# Reading the interface between a minibinder and a DNAase

The target is a DNAase, or possibly one domain of it. Its binding site combines a hydrophobic helical patch, bordered by arginines, with neighboring strands and loops that offer backbone hydrogen bonds.

Target sequence: MIRVVTKSQASIDALKPAFRACPNDFAVMLHEIEAGRVSVYHIQGEEVDCLLAGEVRGDTYFIWAAVGKNALKATRVLSEFVKQNDLTAMACHSYFPLVVRLLKRLGGVTESTHGNAKYLKWRL

Starting binder, 88 residues: MSIIEKIKSNKNLSEKAKEFFILYVQVVEMVRGEEGEEELKEFGKESLKKDYPKLTEKEYKFFLSVIDEVLFFLFNGKEEENIEFFFQ

Here is the predicted structure of the unmutated complex.
């Protein structure tokens, strides 16, 4: 099940720990939510329980934050739900070498440098 | 007590090492429905070699024991309450 929780302050606050390497970006995300560009979803299912904030950027769904269980499966569920017609990829930033290493190990993920972070993109 | 709280309270780990293992917990939780315990153990071993290339053999064995404890805790059905993920 996918619920839109963009207006839930409790759900938004629960995403804050995802920004521990880049705390100022939480405030930026709040502005993007207020502007209507970023939405927040609660994805619940068998072995999945994840809050995810993101936005459509052209043909790519950009993930601002994900918190919870089985975030990888949650991103797949969300992409089918919200924008299947024109979406060809998912992307995110990560400051965490372990996350970068894991996602590249799973295959089909490209990486590029974005400041002190990596930009990760994979095809749907 | 969650595995993240056990790591935070482990006085045999430096703060940098605690950060590594907390992140390892989060990475395991991100994919453990799709990756098995042995695959994640090998991932952990390779990650230790990359992130801690100068560990003594004794230190490496200690860090491996922490990986084993994390995987045992997570794959044997103990609840994990403080799951946090990356972003930006």
């Amino acid at each position: 099940m996918i619920r839109v929780v963009t207006k839930s302050q409790a759900s938004i606050d629960a995403l804050k720990p995802a920004f521990r390497a880049c705390p100022n970006d939480f405030a930026v995300m709040l502005h993007e939510i207020e502007a209507g560009r970023v939405s927040v979803y609660h994805i619940q299912g068998e072995e999945v329980d994840c809050l995810l904030a993101g936005e459509v950027r052209g043909d790519t769904y950009f993930i601002w934050a994900a918190v919870g269980k089985n975030a990888l499966k949650a991103t797949r569920v969300l992409s089918e739900f919200v924008k299947q017609n024109d979406l060809t990829a998912m992307a995110c930033h990560s400051y965490f070498p372990l996350v970068v290493r894991l996602l590249k190990r799973l295959g089909g993920v490209t990486e590029s440098t974005h400041g002190n972070a990596k930009y990760l993109k994979w095809r749907l | 007590m969650s595995i993240i709280e056990k790591i935070k309270s482990n006085k045999n780990l430096s703060e940098k090492a605690k950060e590594f293992f907390i992140l390892y917990v989060q990475v395991v939780e991100m994919v453990r429905g799709e990756e098995g315990e042995e695959e994640l153990k090998e991932f952990g071993k390779e990650s230790l070699k990359k992130d801690y290339p100068k560990l003594t053999e004794k230190e490496y064995k200690f860090f491996l024991s922490v990986i084993d404890e994390v995987l045992f805790f997570l794959f044997n059905g103990k609840e994990e309450e403080n799951i946090e993920f990356f972003f930006q």

The binder lays helix 2 across target Leu72, Leu98, Val99 and Leu102, sets helix 3 beside target Arg101 and Arg105, and reaches the strands with its C-terminal tail. All structures here are modeled, so every binding effect is a prediction rather than a measurement.

Each trial is compared with the parent sequence, the best design so far. Edited residues always belong to the binder, and the partners they touch to the target.

## The arginine rim and the tail

Trial 1 is Glu35Gln/Phe43Arg/Phe85His. Glu35 pairs with Arg105, Phe43 rests against Leu98, Arg101, Leu102 and Arg105, and Phe85 grazes Arg20 and Ala66. The variant is predicted to bind far worse. No reliable pose emerges, though an arginine placed among target arginines would plausibly be repelled.

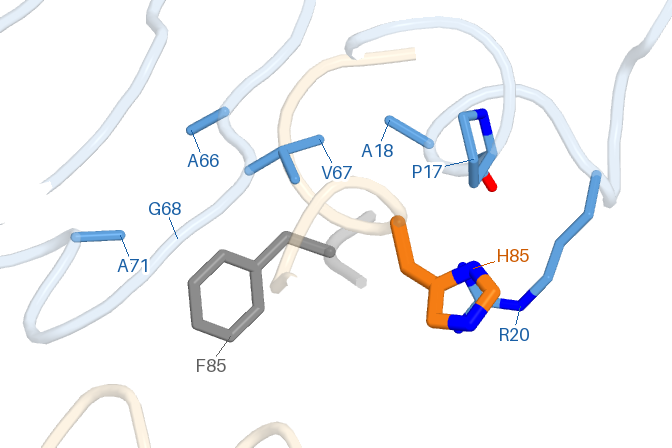
Phe85His, overlaid on the earlier pose near Arg20 and Ala66, with the old side chain gray, the new one orange and target residues blue. Only one of the repeated predictions is pictured each time, with dashes for its possible hydrogen bonds; the description keeps to bonds found in a majority of the models.

Trial 2, Glu34Ser/Phe86Tyr/Gln88Glu, replaces Glu34, which touches Leu72 and forms a salt bridge with Arg76, and two loosely engaged tail residues. Predicted binding is worse. Ser34 loses the bridge and Glu88 approaches the similarly charged Asp25, so either could be responsible.

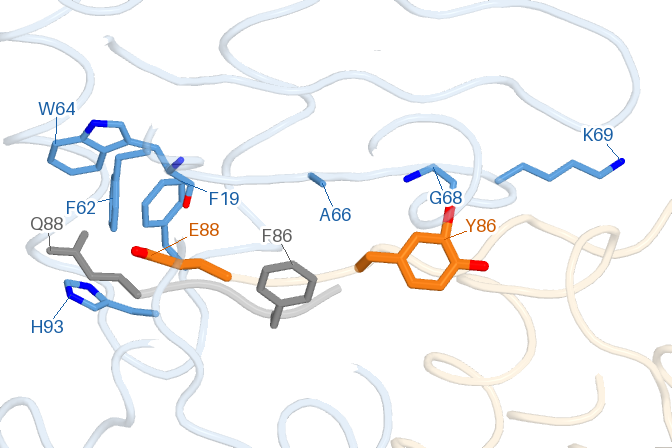
Gln88Glu and Phe86Tyr near target Trp64 and Ala66, with the old binder overlaid on the new pose.

Trial 3 makes Tyr24His/Phe85Tyr/Gln88Ala. Tyr24 lies against Leu98, while both tail residues only brush the target. This design is predicted to bind worse. Tyr85 gains Pro17 and Val67, and Ala88 meets Phe19, but His24 scarcely reaches Leu98, a loss that may outweigh those gains.

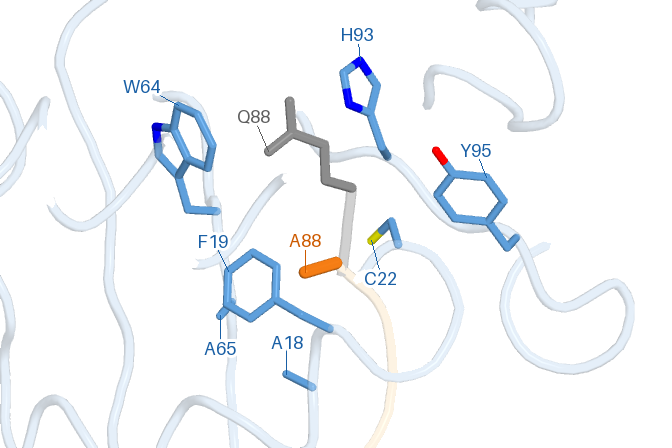
Gln88Ala beside target Phe19, Cys22 and Trp64.

In trial 4, Leu23Phe/Phe86Glu, Leu23 starts against Phe96 and Phe86 skims Ala18, Arg20 and Ala66. The pair is predicted to bind far worse. The binder cannot be placed with confidence, so contacts offer no explanation.

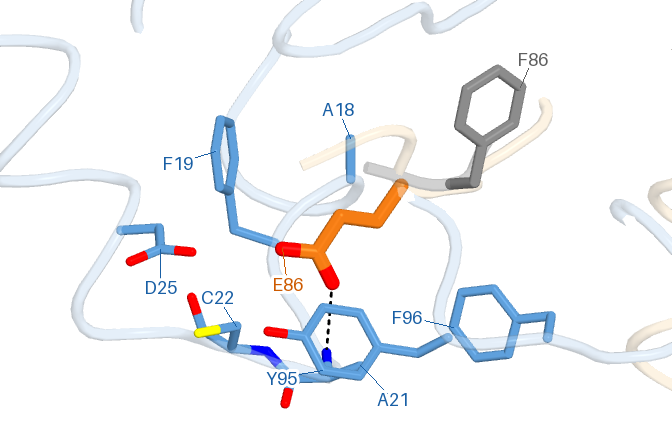
Phe86Glu with target Ala18, Phe19 and Asp25.

Trial 5 is Lys50Arg/Gln88Glu. Lys50 lies against the likewise positive Arg101, and Gln88 lightly touches Asp25 and its surroundings. The prediction is for worse binding. Arg50 keeps one like-charge pairing and Glu88 adds another with Asp25, a likely cost, while binder Ser47 loses its hydrogen bond to Arg101.

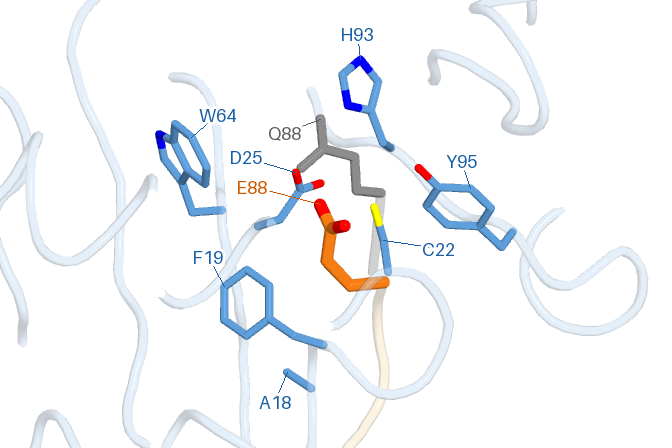
Gln88Glu near target Asp25 and Trp64, with the old binder overlaid on the new pose.

## Helix 2 and the hydrophobic patch

Trial 6, Leu23Gln/Gly33Ala, changes the leucine against Phe96 and a glycine that hardly reaches Glu47 and Asn70. It is predicted to bind far better and becomes the parent sequence. Gln23 keeps Phe96, adds Leu98 and hydrogen-bonds to that leucine's backbone. Ala33 settles against Glu47 and Asn70, bonding to the latter through its backbone. Elsewhere, binder Glu19 pairs with target Arg20. Glutamine may fix the helix in position while alanine stiffens it, but neither edit is tested alone.

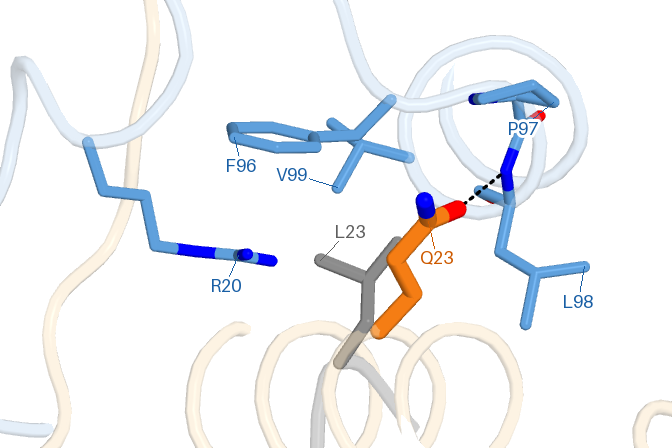
Leu23Gln beside target Phe96, Pro97 and Leu98.

Trial 7 makes Met30Glu/Phe87Tyr. Met30 nestles among Ala71, Leu72, Val99, Leu102 and Leu103, and Phe87 among Ile63, Ala66 and Cys92. Binding is predicted to be worse. Glu30 hydrogen-bonds to the target backbone but gives up Val99 and Leu103, and Tyr87 makes only glancing contacts. Both hydrophobic sites probably accommodate polar groups poorly.

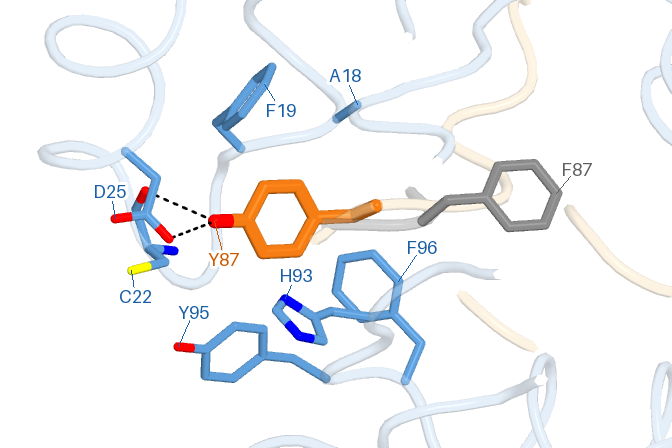
Phe87Tyr with target Ala18, His93 and Phe96.

In trial 8, Arg32Thr/Glu84Ser, Arg32 starts near the positive Lys69 and Glu84 against Pro17. The variant is predicted to bind far worse. Thr32 hydrogen-bonds to Asn70, but Ser84 has no lasting partner, and binder Met30 leaves Val99 and Leu102. Disturbed central packing may cost more than the relieved repulsion saves.

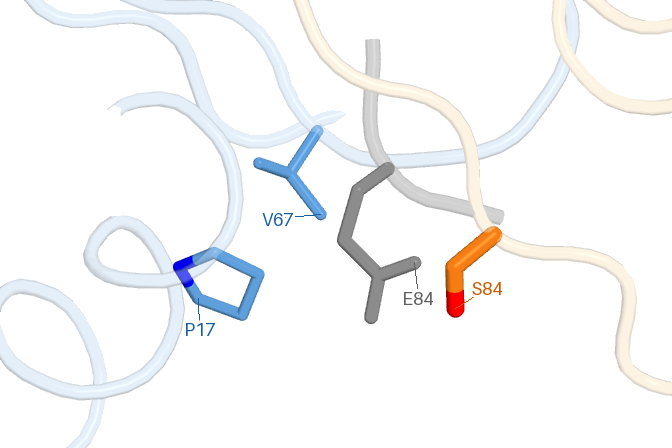
Glu84Ser with target Pro17 and Val67.

Trial 9, Met30Ile/Glu34Phe, alters the methionine in the hydrophobic patch and the glutamate paired with Arg76. Predicted binding worsens. Ile30 retains Val99 and Leu102 but not Leu103, and Phe34 keeps its neighbors without the salt bridge. Shorter reach or lost charge could account for this.

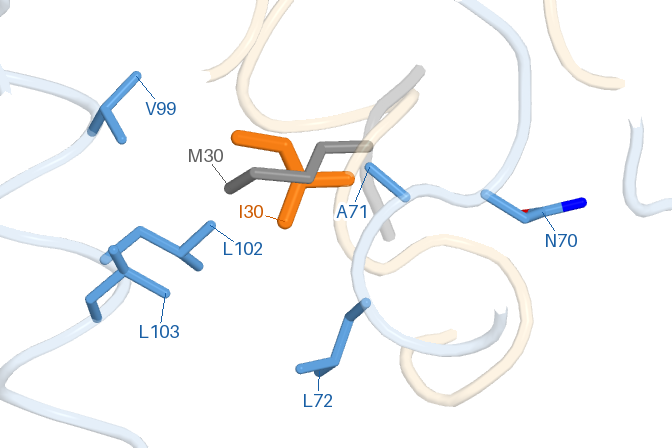
Met30Ile among target Leu72, Val99, Leu102 and Leu103.

## The tail and the flanks of both helices

Trial 10 is Glu39Gln/Glu80Leu/Phe85Tyr/Gln88Met. The glutamates touch little, but Phe85 now shares a backbone hydrogen bond with Ala66, and Gln88 bonds to Asp25, Trp64 and His93. This combination is predicted to bind far worse. Tyr85 bonds to Gly68 instead, and Met88 touches Phe19 and Trp64 without the hydrogen bonds, suggesting a loosened tail.

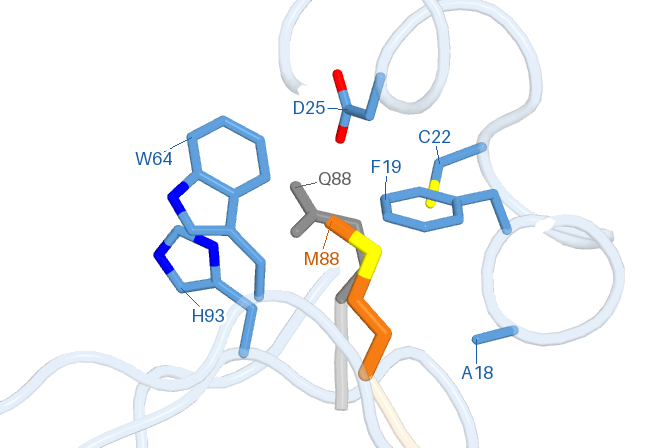
Gln88Met near target Phe19, Asp25, Trp64 and His93.

Trial 11 makes Glu34Asp/Glu35Tyr/Lys50Ile/Phe85Tyr. Glu34 pairs with Arg76, Glu35 grazes Leu106, Lys50 abuts Arg101, and Phe85 contacts Ala66, Gly68 and Ala71. The result is predicted to bind better, and all four edits enter the parent sequence. Asp34 preserves the salt bridge, Tyr35 leans on Leu106, Ile50 meets Arg101 without repulsion, and Tyr85 covers Val67 and Gly68. Charge relief and added packing are plausible reasons. Tyr85 also appears in two losing variants, so its value is unclear.

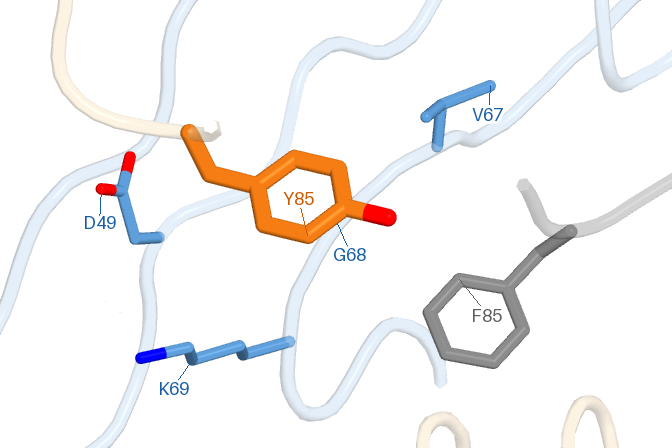
Phe85Tyr near target Val67 and Gly68, with the old binder overlaid on the new pose.

In trial 12, Ala33Lys/Tyr35Trp/Ser47Val, Ala33 starts against Glu47 and Asn70, Tyr35 against Leu106, and Ser47 hydrogen-bonded to Arg101. Far worse binding is predicted. Lys33 gains a salt bridge to target Glu47, Trp35 shifts to Leu102 and Arg105, and Val47 trades the hydrogen bond for packing. Binder Met30 loses its backbone bond to Ala71, so the added bulk may displace helix 2.

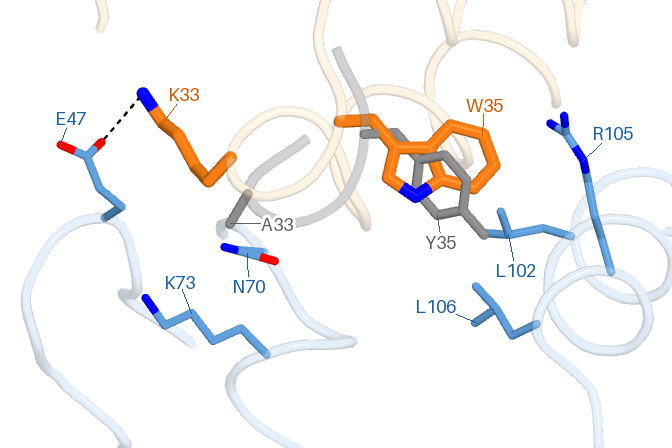
Ala33Lys and Tyr35Trp with target Glu47, Asn70, Leu102 and Arg105.

Trial 13, Asp34Trp/Gln88Trp, replaces the partner of Arg76 and a glutamine that currently has no stable contact. It is predicted to bind far worse. No dependable pose results; the missing acid and two bulky rings are possible causes.

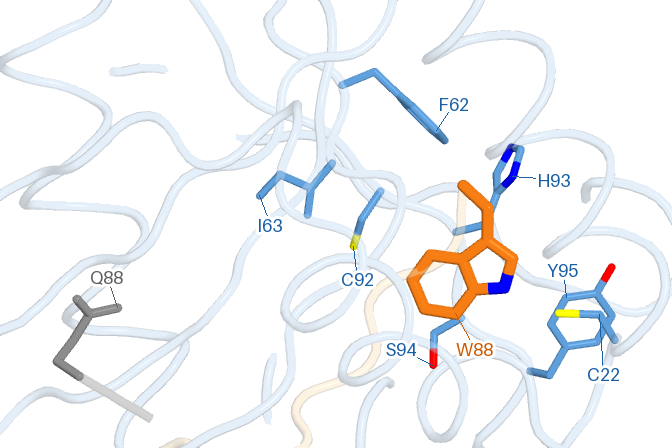
Gln88Trp, overlaid on the earlier pose near target Cys92, His93 and Tyr95.

Trial 14 is Val31Ser/Ser47Asp/Glu84Asp. Val31 touches Leu72 and Leu102, Ser47 hydrogen-bonds to Arg101, and Glu84 now lacks a steady partner. Predicted binding is better, and this becomes the parent sequence. Ser31 keeps both leucines, Asp84 only skims the target, and Asp47 touches Leu98 while forming salt bridges with Arg101 and Arg105. An acid between two arginines is the most appealing explanation, although no variant isolates it.

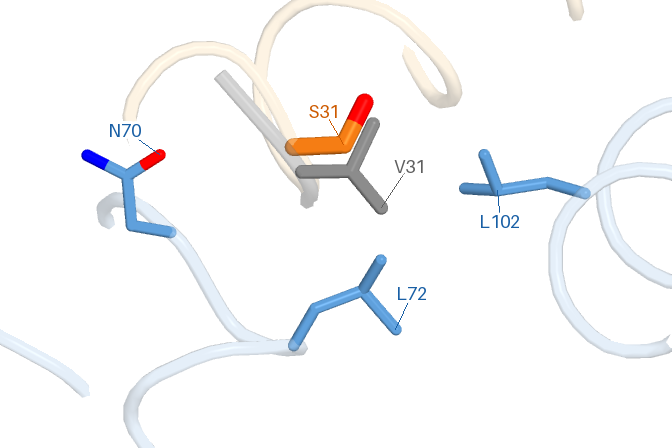
Val31Ser beside target Asn70, Leu72 and Leu102.

## Packing sites and their polar surroundings

Trial 15 makes Ala33Asn/Phe43Asp/Phe87Lys. Ala33 meets Glu47 and Asn70, Phe43 covers Leu102 and Arg105, and Phe87 sits among Ile63, Ala65, Ala66, Cys92 and Leu103. The variant is predicted to bind far worse. Its placement is uncertain, but exchanging two packed rings for charges probably carries a heavy desolvation cost.

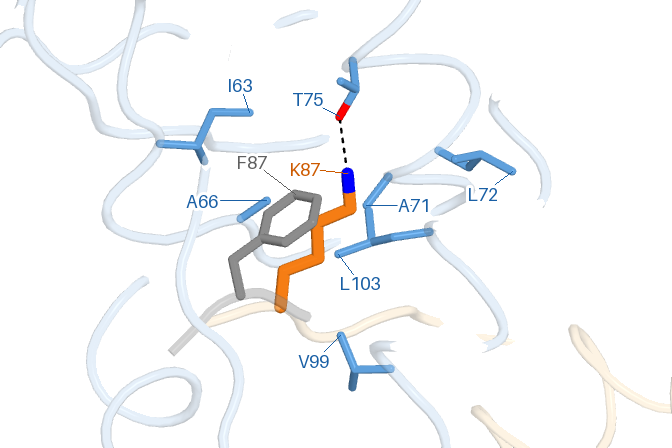
Phe87Lys with target Ile63, Ala66 and Leu103.

In trial 16, Gln26Ala/Ala33Gly/Ile50Glu, Gln26 initially bonds to Arg20 and touches Phe96, Ala33 meets Glu47 and Asn70, and Ile50 rests on Arg101. Binding is predicted to be worse. Ala26 disengages, Gly33 merely brushes Asn70, and Glu50 touches Arg101 without a salt bridge. The shortened side chains seem to surrender contacts that the new acid does not replace.

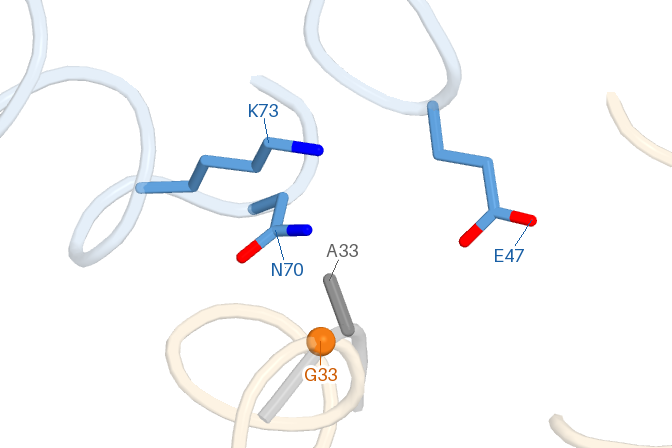
Ala33Gly near target Glu47, Asn70 and Lys73.

Trial 17 is Gln23Glu/Asp34Arg/Phe43Arg/Glu46Phe. Gln23 bonds to the Leu98 backbone, Phe43 covers Leu102 and Arg105, and Asp34 and Glu46 pair with Arg76 and Arg105, respectively. The prediction is for far worse binding. There is no trustworthy pose, but removing two paired acids and adding arginines likely sets the binder against the positive rim.

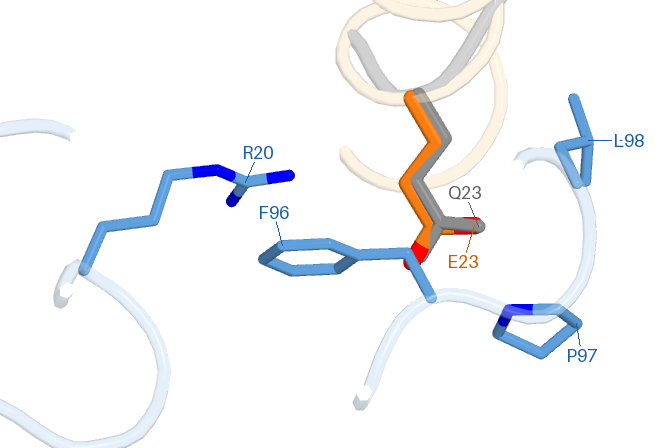
Gln23Glu, overlaid on the earlier pose near target Phe96 and Leu98.

Trial 18 makes Phe20Arg/Glu29Asp/Phe43Leu/Glu46Ala. Phe20 touches Leu98, Glu29 shares a backbone bond with Asn70, and Phe43 and Glu46 both engage Arg105. This design is predicted to bind far worse. Arg20 of the binder and Leu43 still make contact, but Asp29 loses the backbone bond and Ala46 the salt bridge. Binder Tyr24 and Val27 also leave Leu98, suggesting a poorly seated helix 2.

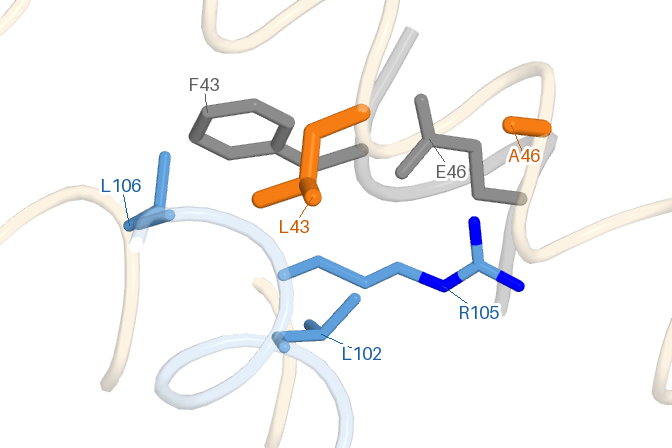
Phe43Leu and Glu46Ala beside target Leu102, Arg105 and Leu106.

Trial 19 is Ala33Ser/Asp34Thr/Asp47Ser/Lys54Tyr. Ala33 meets Glu47 and Asn70, Asp34 pairs with Arg76, Asp47 with Arg101 and Arg105, and Lys54 has no regular partner. Predicted binding is worse. Ser33 adds a hydrogen bond to Asn70, Thr34 grazes Leu72, Ser47 hydrogen-bonds to Arg101, and Tyr54 stays unengaged. The vanished salt bridges are the likeliest cost.

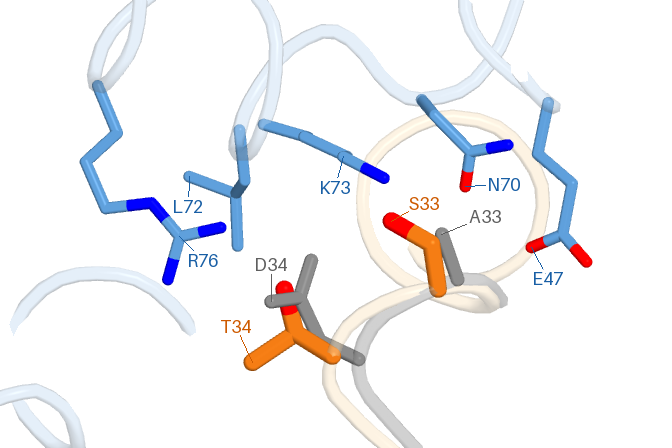
Ala33Ser and Asp34Thr with target Asn70, Leu72 and Arg76.

## The whole interface

The best design comes from trial 14 and carries Leu23Gln/Val31Ser/Gly33Ala/Glu34Asp/Glu35Tyr/Ser47Asp/Lys50Ile/Glu84Asp/Phe85Tyr. Its interface is modeled with confidence, and it is predicted to bind far better than the start.

Final binder: MSIIEKIKSNKNLSEKAKEFFIQYVQVVEMSRADYGEEELKEFGKEDLKIDYPKLTEKEYKFFLSVIDEVLFFLFNGKEEENIDYFFQ

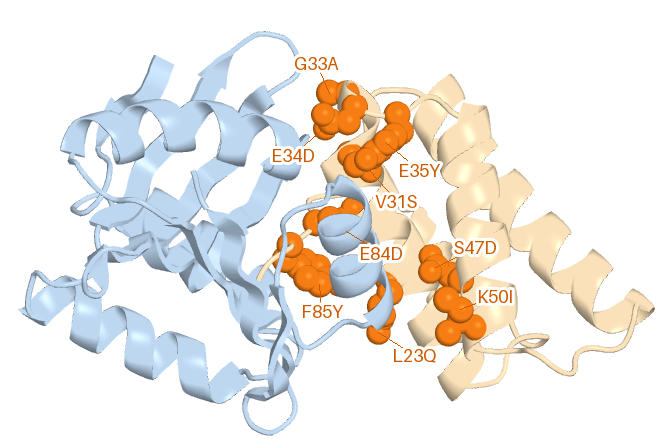
The final complex, with the target pale blue, the binder pale orange and side chains that differ from the start as orange spheres.

On binder helix 2, the predictions favor a hydrophobic center with polar anchors. Val27 and the flexible Met30 cover target Val99 and Leu102, while Phe20 and Tyr24 meet target Leu98. Gln23 and Gln26 supply hydrogen bonds, and a small alanine suits position 33.

Around that center, they favor acids at binder positions 34, 46, 47 and 51, facing target Arg76, Arg101 and Arg105, alongside an aromatic Phe43 and an uncharged Ile50. In the binder's tail, they favor Phe87 in its hydrophobic pocket and backbone hydrogen bonds from Phe86 and Gln88 to the target strands.

Because edits always come in groups, these preferences are inferences. The predictions argue against positive charges facing the arginine rim, an acid beside target Asp25, polar replacements at binder positions 30, 43 and 87, and extra bulk that comes at the expense of existing hydrogen bonds or salt bridges.